# Reading a minibinder interface with the UPF0122 protein Teth39_1278

The starting design is a 93-residue minibinder that rests its first and third helices against a largely helical surface of its target, the UPF0122 protein Teth39_1278 from Thermoanaerobacter pseudethanolicus. Every structure and change in binding described here is predicted, not measured.

Target sequence: MDDDFLFMTLLYDFYGALLTDKQREIFEMYYLNDYSLGEISELLDISRQGVYDTLKRAESSLEFFEEKLGLVKRHQEIMNKLDKIKKGIEIIRERERDPEILKIIEEIAREIEELNP

Starting binder: SEKVRRRKRRVRIALIKISYVASFLSQADPLALAAAFALGKEYKVLQAAFDADKKDNDDILKKLEKAAKKVLAKLRALLRSFVLNEKKKNGKN

Predicted complex (target, then binder):
Amino acid sequence: MDDDFLFMTLLYDFYGALLTDKQREIFEMYYLNDYSLGEISELLDISRQGVYDTLKRAESSLEFFEEKLGLVKRHQEIMNKLDKIKKGIEIIRERERDPEILKIIEEIAREIEELNP
Amino acid sequence: SEKVRRRKRRVRIALIKISYVASFLSQADPLALAAAFALGKEYKVLQAAFDADKKDNDDILKKLEKAAKKVLAKLRALLRSFVLNEKKKNGKN
């Protein structure tokens, strides 16, 4: 899978509402609906260069909003920390024998799973 | 076929994004929590159907694509309100 492609479409989920209407239309056609630049050019009656330029501006705007707001990066950092906590809980679960403590560990593990569905 | 493989790719990407955005909203936006939870339940049904389709049935993939796009659109609407509010905080409107 193309990780850069996925990341760009994820930025669009967060920040697409902040793009211009033209930027959103061209971004969706290209990234979400698999139109080629040539097909977009033909359908919208815009030069291929105009389509390409609009698409690159949309991408740059999405990256700029992430640079300023950091919502995707912040969430990824939280998920990484939860993963580390989950791994630590598993080590404790494997070594602990006290039923009362194990009950608490299972409750914590369950809450962690709810945050990462 | 190439058409089926591209549709499968689009469905897989949509499901990944649904999971991510639902998880984000559940943690970050108490006002969206109930809606994000309900959409997360819909996601789990779609993910299970996607995983069960071992033969890449195009009719199933078409239905999954339509459903996944609908769920993701609802999640984007919830995100819009949150993102606009975060932008205000950073811009000191």
């Amino acid at each position: 899978m193309d990780d850069d492609f996925l990341f760009m479409t994820l930025l669009y989920d967060f920040y697409g509402a902040l793009l211009t209407d033209k930027q959103r239309e061209i971004f969706e056609m290209y990234y979400l609906n698999d139109y080629s630049l040539g097909e977009i050019s033909e359908l919208l009656d815009i030069s291929r260069q105009g389509v390409y330029d609009t698409l690159k501006r949309a991408e740059s705007s999405l990256e700029f909003f992430e640079e300023k707001l950091g919502l995707v990066k912040r969430h990824q950092e939280i998920m990484n920390k939860l993963d580390k906590i989950k791994k630590g809980i598993e080590i404790i679960r494997e070594r602990e024998r006290d039923p009362e403590i194990l009950k608490i560990i299972e409750e914590i593990a369950r809450e962690i799973e709810e945050l990462n569905p | 076929s190439e058409k089926v493989r591209r549709r499968k790719r689009r469905v897989r990407i949509a499901l990944i994004k649904i999971s991510y955005v639902a998880s984000f909203l559940s943690q970050a936006d108490p006002l969206a929590l109930a809606a994000a939870f309900a959409l997360g339940k819909e996601y789990k049904v779609l993910q299970a159907a996607f995983d069960a389709d071992k033969k890449d049935n195009d009719d199933i993939l078409k239905k999954l694509e339509k459903a996944a796009k609908k769920v993701l659109a609802k999640l984007r609407a919830l995100l819009r309100s949150f993102v606009l509010n975060e932008k205000k905080k950073n811009g000191k409107n």

On binder helix 1, Tyr20 and Phe24 cover a patch formed by target Leu10, Phe14, Leu71, Val72 and His75. Binder Lys17 and Arg76 form salt bridges with target Asp13, and binder Arg10 pairs with target Asp34. Each step mutates the reference, meaning the best binder so far, and is compared with it.

## 1. V21Y/F24W

What do bulkier side chains on helix 1 do? V21Y/F24W brings a large predicted loss and is dropped. Binder Val21 only grazes the target, while Phe24 lies against target Phe14, Leu71 and His75. The mutant cannot be placed reliably, so crowding by either new ring is only a plausible explanation.

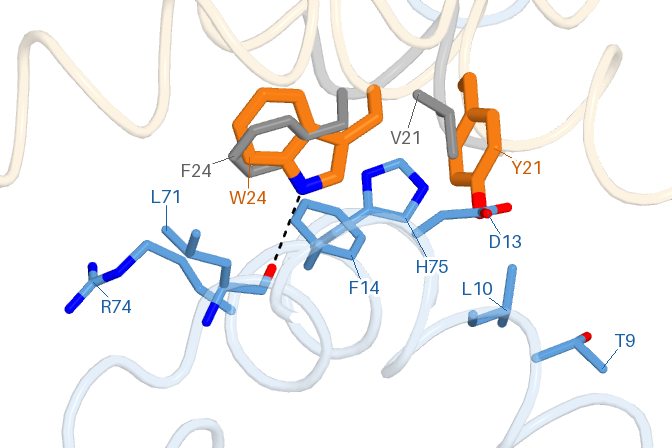
V21Y/F24W near target Phe14, Leu71 and His75, with old side chains gray, new ones orange and target residues blue. These views use one predicted model apiece and draw its polar contacts as dashes; some don't hold up in repeat predictions, and the text doesn't count them.

## 2. K17H/Y20D/L79D

How does the binder fare with a histidine and two aspartates? K17H/Y20D/L79D ranks far worse, leaving the reference unchanged. No dependable pose emerges. The mutations remove the lysine paired with target Asp13 and put acids where binder Tyr20 and Leu79 cover target Phe14. Negative charge probably suits neither that nonpolar ring nor its acidic neighbour.

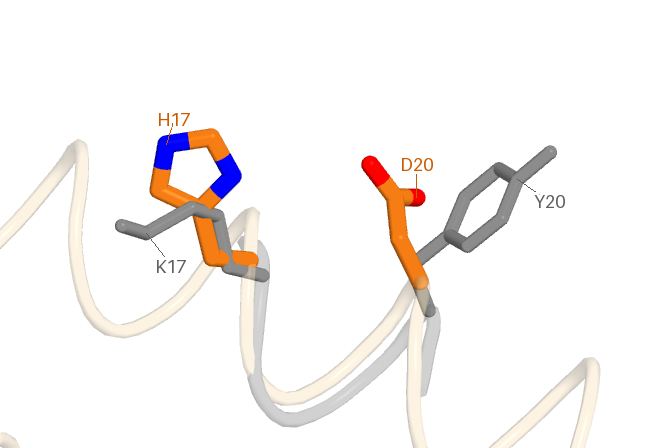
K17H and Y20D, with the old binder overlaid on the new pose and no target residue near enough to draw.

## 3. R6K/K17S

Does helix 1 benefit from smaller side chains? R6K/K17S is predicted to impair binding, though with some doubt, and is not kept. Binder residue 6 just skims target Asp34 either way. Binder Ser17 hydrogen-bonds to target Asp13 but lacks the lysine's salt bridge and its reach along target Leu6, Thr9 and Leu10, making it the likelier cause.

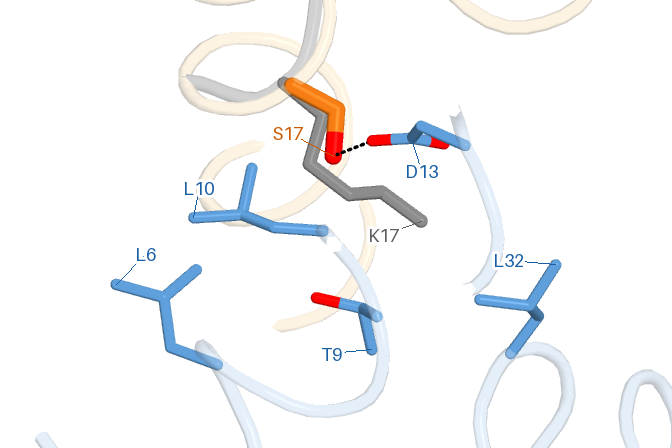
K17S beside target Leu6, Thr9, Leu10 and Asp13.

## 4. F37K/K92V

What about helix 2 and the tail? F37K/K92V gives a large predicted gain and becomes the reference. Neither original residue has a lasting target contact. Binder Val92 now nestles against target Phe65 and Lys68, and binder Lys37 brushes target Glu114, although binder Asn90 loses its hydrogen bond to the target backbone. Nonpolar packing and charge attraction could both contribute.

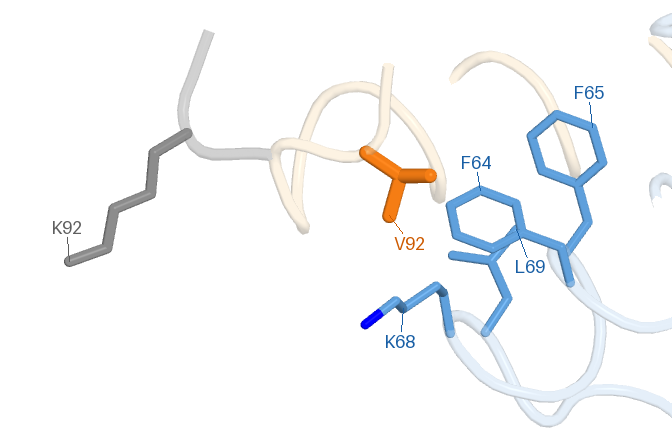
K92V near target Phe65 and Lys68, with the old binder overlaid on the new pose.

## 5. L72N/E86V/V92Q

What follows from redistributing polarity along helix 3 and the tail? L72N/E86V/V92Q leaves predicted affinity about level, so the reference stands. Binder Asn72 hydrogen-bonds to target Asp13 in place of leucine's packing, binder Val86 stays peripheral, and Gln92 lets go of the target. Either the other mutations compensate, or binder Val92 matters less than step 4 suggests.

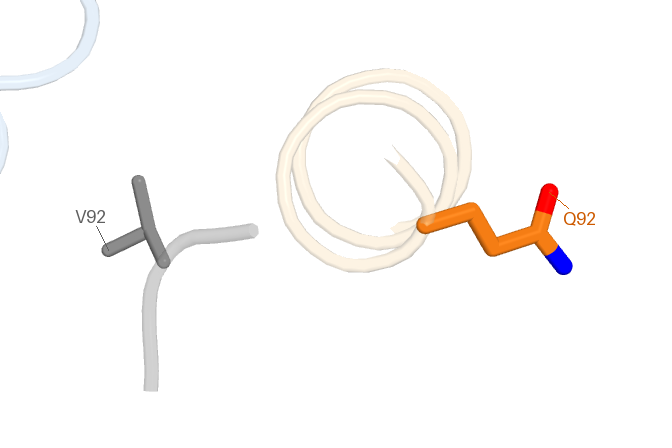
V92Q, with the old binder overlaid on the new pose and no target residue within drawing range.

## 6. I16K/Y20F

Suppose helix 1 gains a charge and sheds a hydroxyl? I16K/Y20F ranks slightly better and is carried forward. Binder Phe20 gives up tyrosine's hydrogen bonds to the target backbone but extends its packing to target Gln76 and Met79. Binder Lys16 meets target Leu6 more loosely than isoleucine does. The ring's broader fit may outweigh these losses.

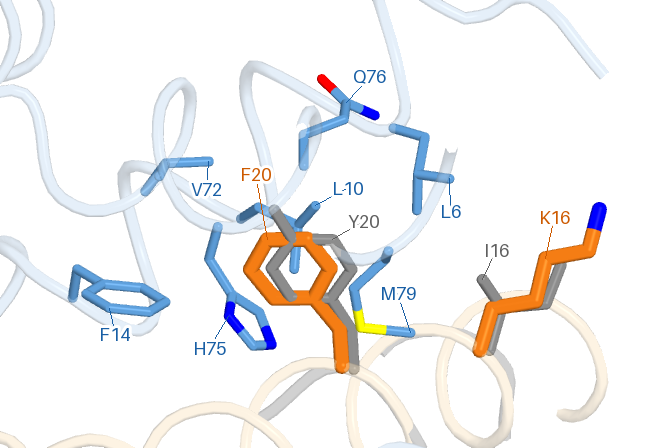
I16K/Y20F among target Leu6, Leu10, Phe14, His75 and Met79.

## 7. K16I/S26I

How do two isoleucines on helix 1 compare? K16I/S26I is predicted to improve binding slightly, and both are kept. Binder Ile16 again sits snugly against target Leu6, while binder Ile26 reaches target Pro117, which the serine does not engage. Each matches a nonpolar side chain to a nonpolar partner, so either could explain the result.

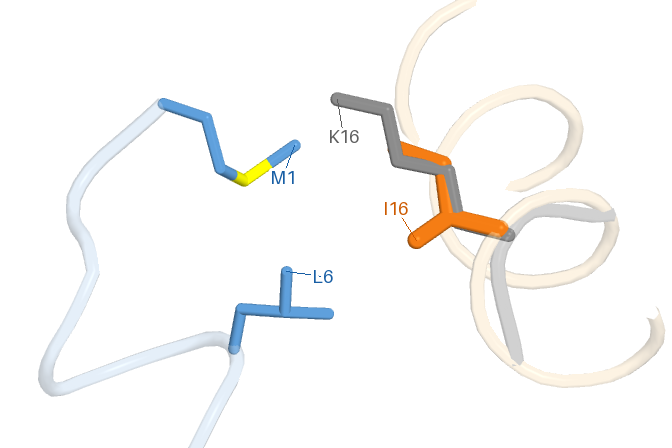
K16I next to target Met1 and Leu6.

## 8. K17Y/S23L

Can helix 1 become more hydrophobic at positions 17 and 23? K17Y/S23L is expected to be a far weaker binder and is set aside. Tyrosine cannot reproduce binder Lys17's salt bridge, and leucine lacks the hydroxyl of binder Ser23, which hydrogen-bonds to target His75 and the Leu115 backbone. Losing these polar links may be responsible, but the mutant's placement is too uncertain to tell.

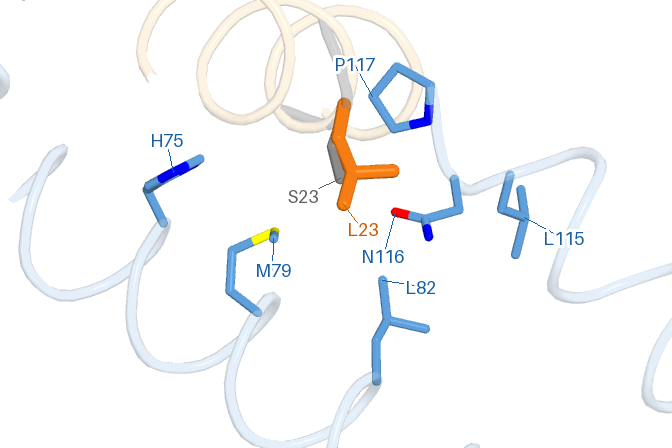
S23L near target His75, Met79 and Leu115.

## 9. V83W/N93Y

Do aromatic rings suit the end of helix 3 and the tail? Predicted affinity is lower with V83W/N93Y, so the reference holds. Binder Trp83 keeps valine's contact with target Tyr15, adds target Leu69 and Leu71, and hydrogen-bonds to the target's Phe14 backbone. Binder Tyr93 finds no steady partner. Meanwhile binder Phe24 loses target Leu71, suggesting that the tryptophan makes its contacts at a neighbour's expense.

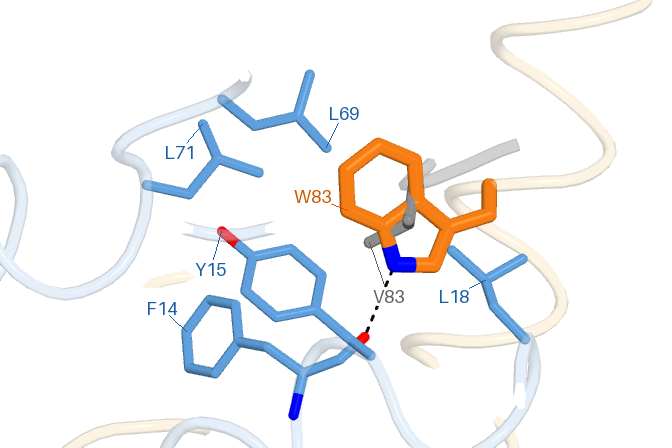
V83W among target Phe14, Tyr15, Leu69 and Leu71.

## 10. R9I/S23Y/L72Y

What happens with an isoleucine and two tyrosines across helices 1 and 3? R9I/S23Y/L72Y produces a large predicted loss and is discarded. Binder Ile9 forfeits arginine's contacts with target Phe5 and Asp34, and binder Ile13 and Arg10 also lose those respective partners. Binder Tyr23 trades hydrogen bonds for packing, while binder Tyr72 gains a hydrogen bond to target Asp13. The additions apparently cannot offset the loosening of helix 1.

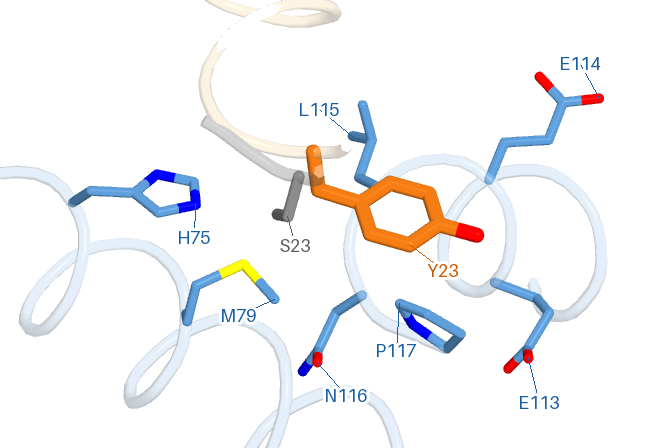
S23Y beside target Met79, Glu114, Leu115 and Pro117.

## 11. K17R/E42V/R80L

Where does one mutation in each helix lead? K17R/E42V/R80L ranks about the same and is not adopted. Binder Arg17 preserves the salt bridge to target Asp13, binder Leu80 meets target Ala17 as arginine does, and binder residue 42 stays off the interface. These preserved roles fit the outcome, even though binder Ser23 loses some contacts.

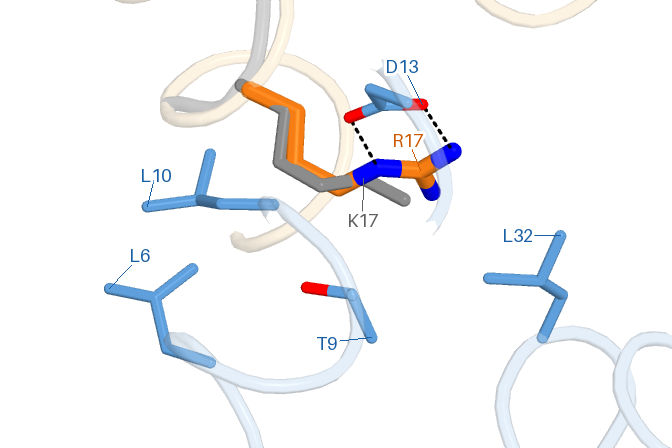
K17R near target Leu10 and Asp13.

## 12. K17R/V21N/F82Y

And the same arginine with different companions? K17R/V21N/F82Y yields a slight predicted gain and becomes the reference. Binder Arg17 pairs with target Asp13, and binder Asn21 adds a hydrogen bond to that acid, which valine hardly reaches. Binder Tyr82 retains phenylalanine's contact with target Leu71. Asparagine is an appealing explanation, but no variant isolates it.

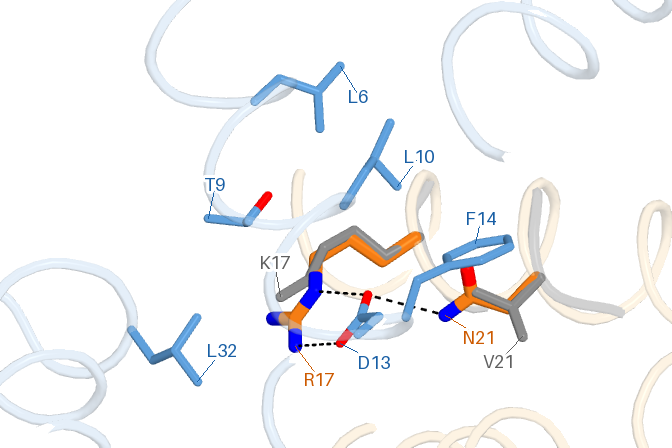
K17R and V21N beside target Leu10, Asp13 and Phe14.

## 13. F20L/I26F

What if helix 1 carries a ring at position 26 instead of 20? F20L/I26F is predicted to impair binding and is dropped. Binder Leu20 keeps target Leu10, His75 and Met79 but loses Phe14, Val72 and Gln76. Binder Phe26 spreads across target Leu115, Asn116 and Pro117. The cost could lie in thinner central packing, the new ring, or accompanying shifts near the start of helix 1.

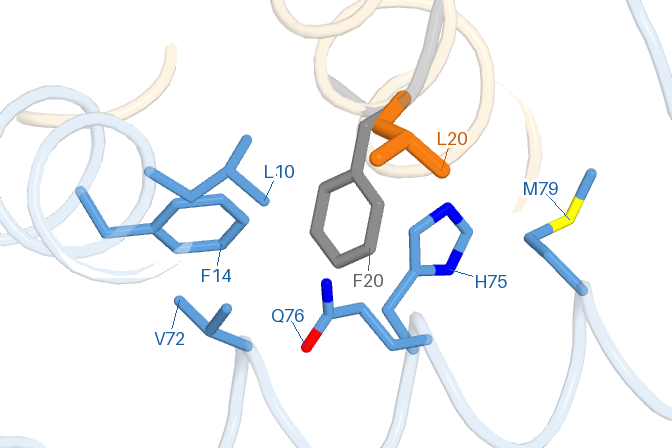
F20L among target Leu10, Phe14, Val72, His75 and Met79.

## 14. S19M/F20I

How does isoleucine do at position 20, with methionine next door? S19M/F20I shows no clear predicted gain or loss, and the reference remains. Binder Ile20 covers less of the patch than phenylalanine, but binder Met19 settles against target Met79, which serine only skims. That may compensate, and it shows that a ring at binder position 20 is dispensable in some settings.

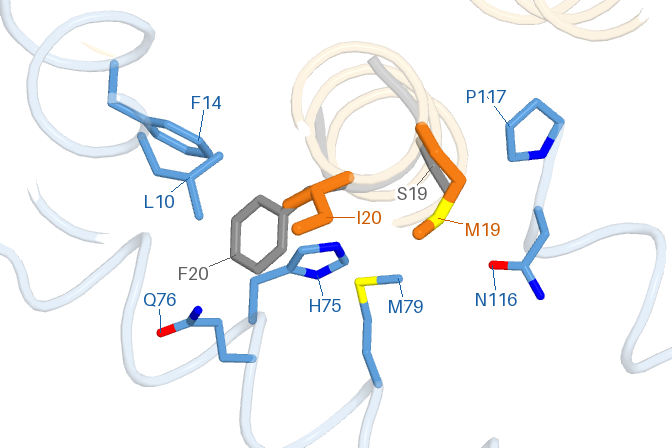
S19M/F20I near target Leu10, His75 and Met79.

## 15. R17Q/S19A

Does binder position 17 need a charge? R17Q/S19A is expected to bind about as well as the reference, which stays. Binder Gln17 replaces the salt bridge to target Asp13 with a hydrogen bond and lies along target Thr9 and Leu10. Binder Ala19, like serine, makes only glancing contact. A long, neutral hydrogen-bond donor seems sufficient here.

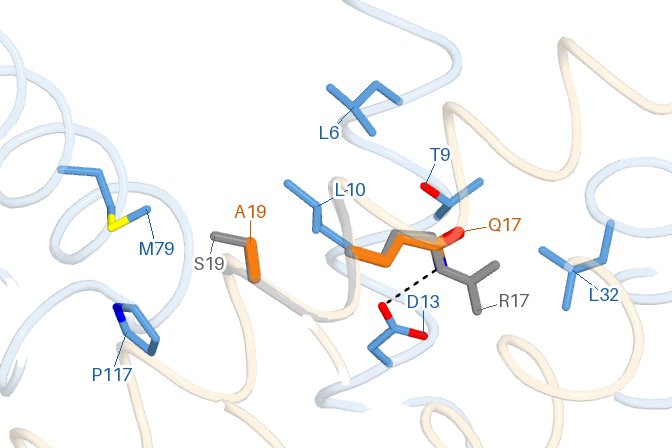
R17Q/S19A with target Thr9, Leu10, Asp13 and Met79.

## 16. R17Q/N90Q

What if that glutamine comes with another on helix 3? Predicted affinity is essentially unchanged for R17Q/N90Q, and neither mutation is kept. Binder Gln17 repeats its contacts from step 15, while binder Gln90 sits more loosely against target Leu69 than asparagine does. This strengthens the inference that glutamine can stand in for binder Arg17.

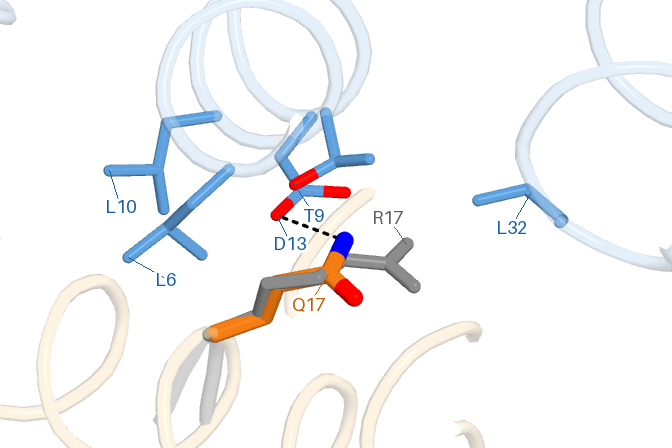
R17Q beside target Thr9, Leu10 and Asp13.

## 17. R9F/R17S/V83M

What comes of replacing two helix 1 arginines and lengthening a helix 3 side chain? R9F/R17S/V83M ranks far worse and is rejected. Binder Phe9 keeps target Phe5, but the salt bridges from binder positions 9 and 10 to target Asp34 vanish. Binder Ser17 hydrogen-bonds to target Asp13 without reaching Leu10, and binder Met83 exchanges target Phe14 for Leu71. The release of target Asp34 echoes step 10, though any of these mutations may contribute.

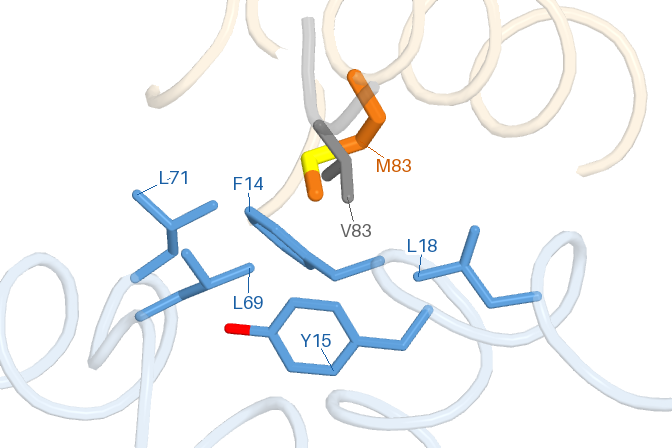
V83M among target Phe14, Tyr15 and Leu71.

## The resulting design and what the target favors

The best design overall comes from step 12 and is expected to be a far stronger binder than the start. It carries K17R/Y20F/V21N/S26I/F37K/F82Y/K92V.

Final binder: SEKVRRRKRRVRIALIRISFNASFLIQADPLALAAAKALGKEYKVLQAAFDADKKDNDDILKKLEKAAKKVLAKLRALLRSYVLNEKKKNGVN

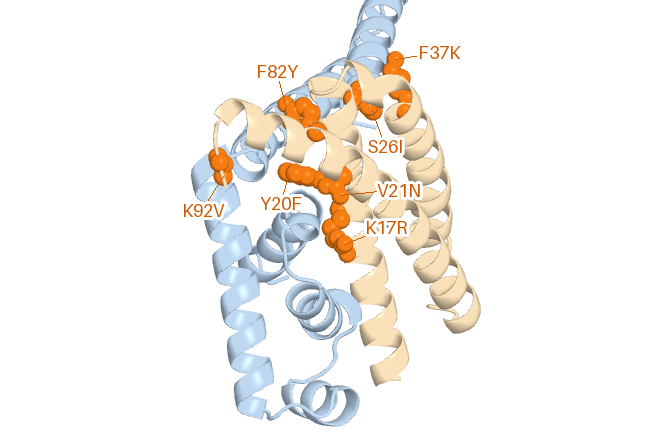
The whole final complex, with the target pale blue, the binder pale orange and side chains that differ from the start as orange spheres.

The predictions favor a nonpolar centre, with binder Phe20, Phe24, Leu79, Tyr82 and Val83 covering the surface around target Leu10, Phe14 and Leu71. At the edges, binder Ile16, Ile26 and Val92 meet target Leu6, Pro117 and Phe65, respectively. Binder Lys37 and Val92 bring the largest predicted gain as a pair, with their separate shares unknown.

The target's acids appear to want polar partners. Target Asp13 is served by binder Arg76, Asn21 and a long, flexible donor at position 17, whether lysine, arginine or glutamine. Target Asp34 pairs with binder Arg9 and Arg10. Beside target His75, the small, hydrogen-bonding serine is favored at binder position 23.

Because the mutations come in groups, the cautions are inferences. On the binder, the predictions argue against acids at 20 and 79, extra bulk at 23 and 83, large rings at 21 and 24 together, serine or a ring at 17, and nonpolar replacements for Arg9. They favor new contacts that leave the central packing and the polar links to target Asp13 and Asp34 intact.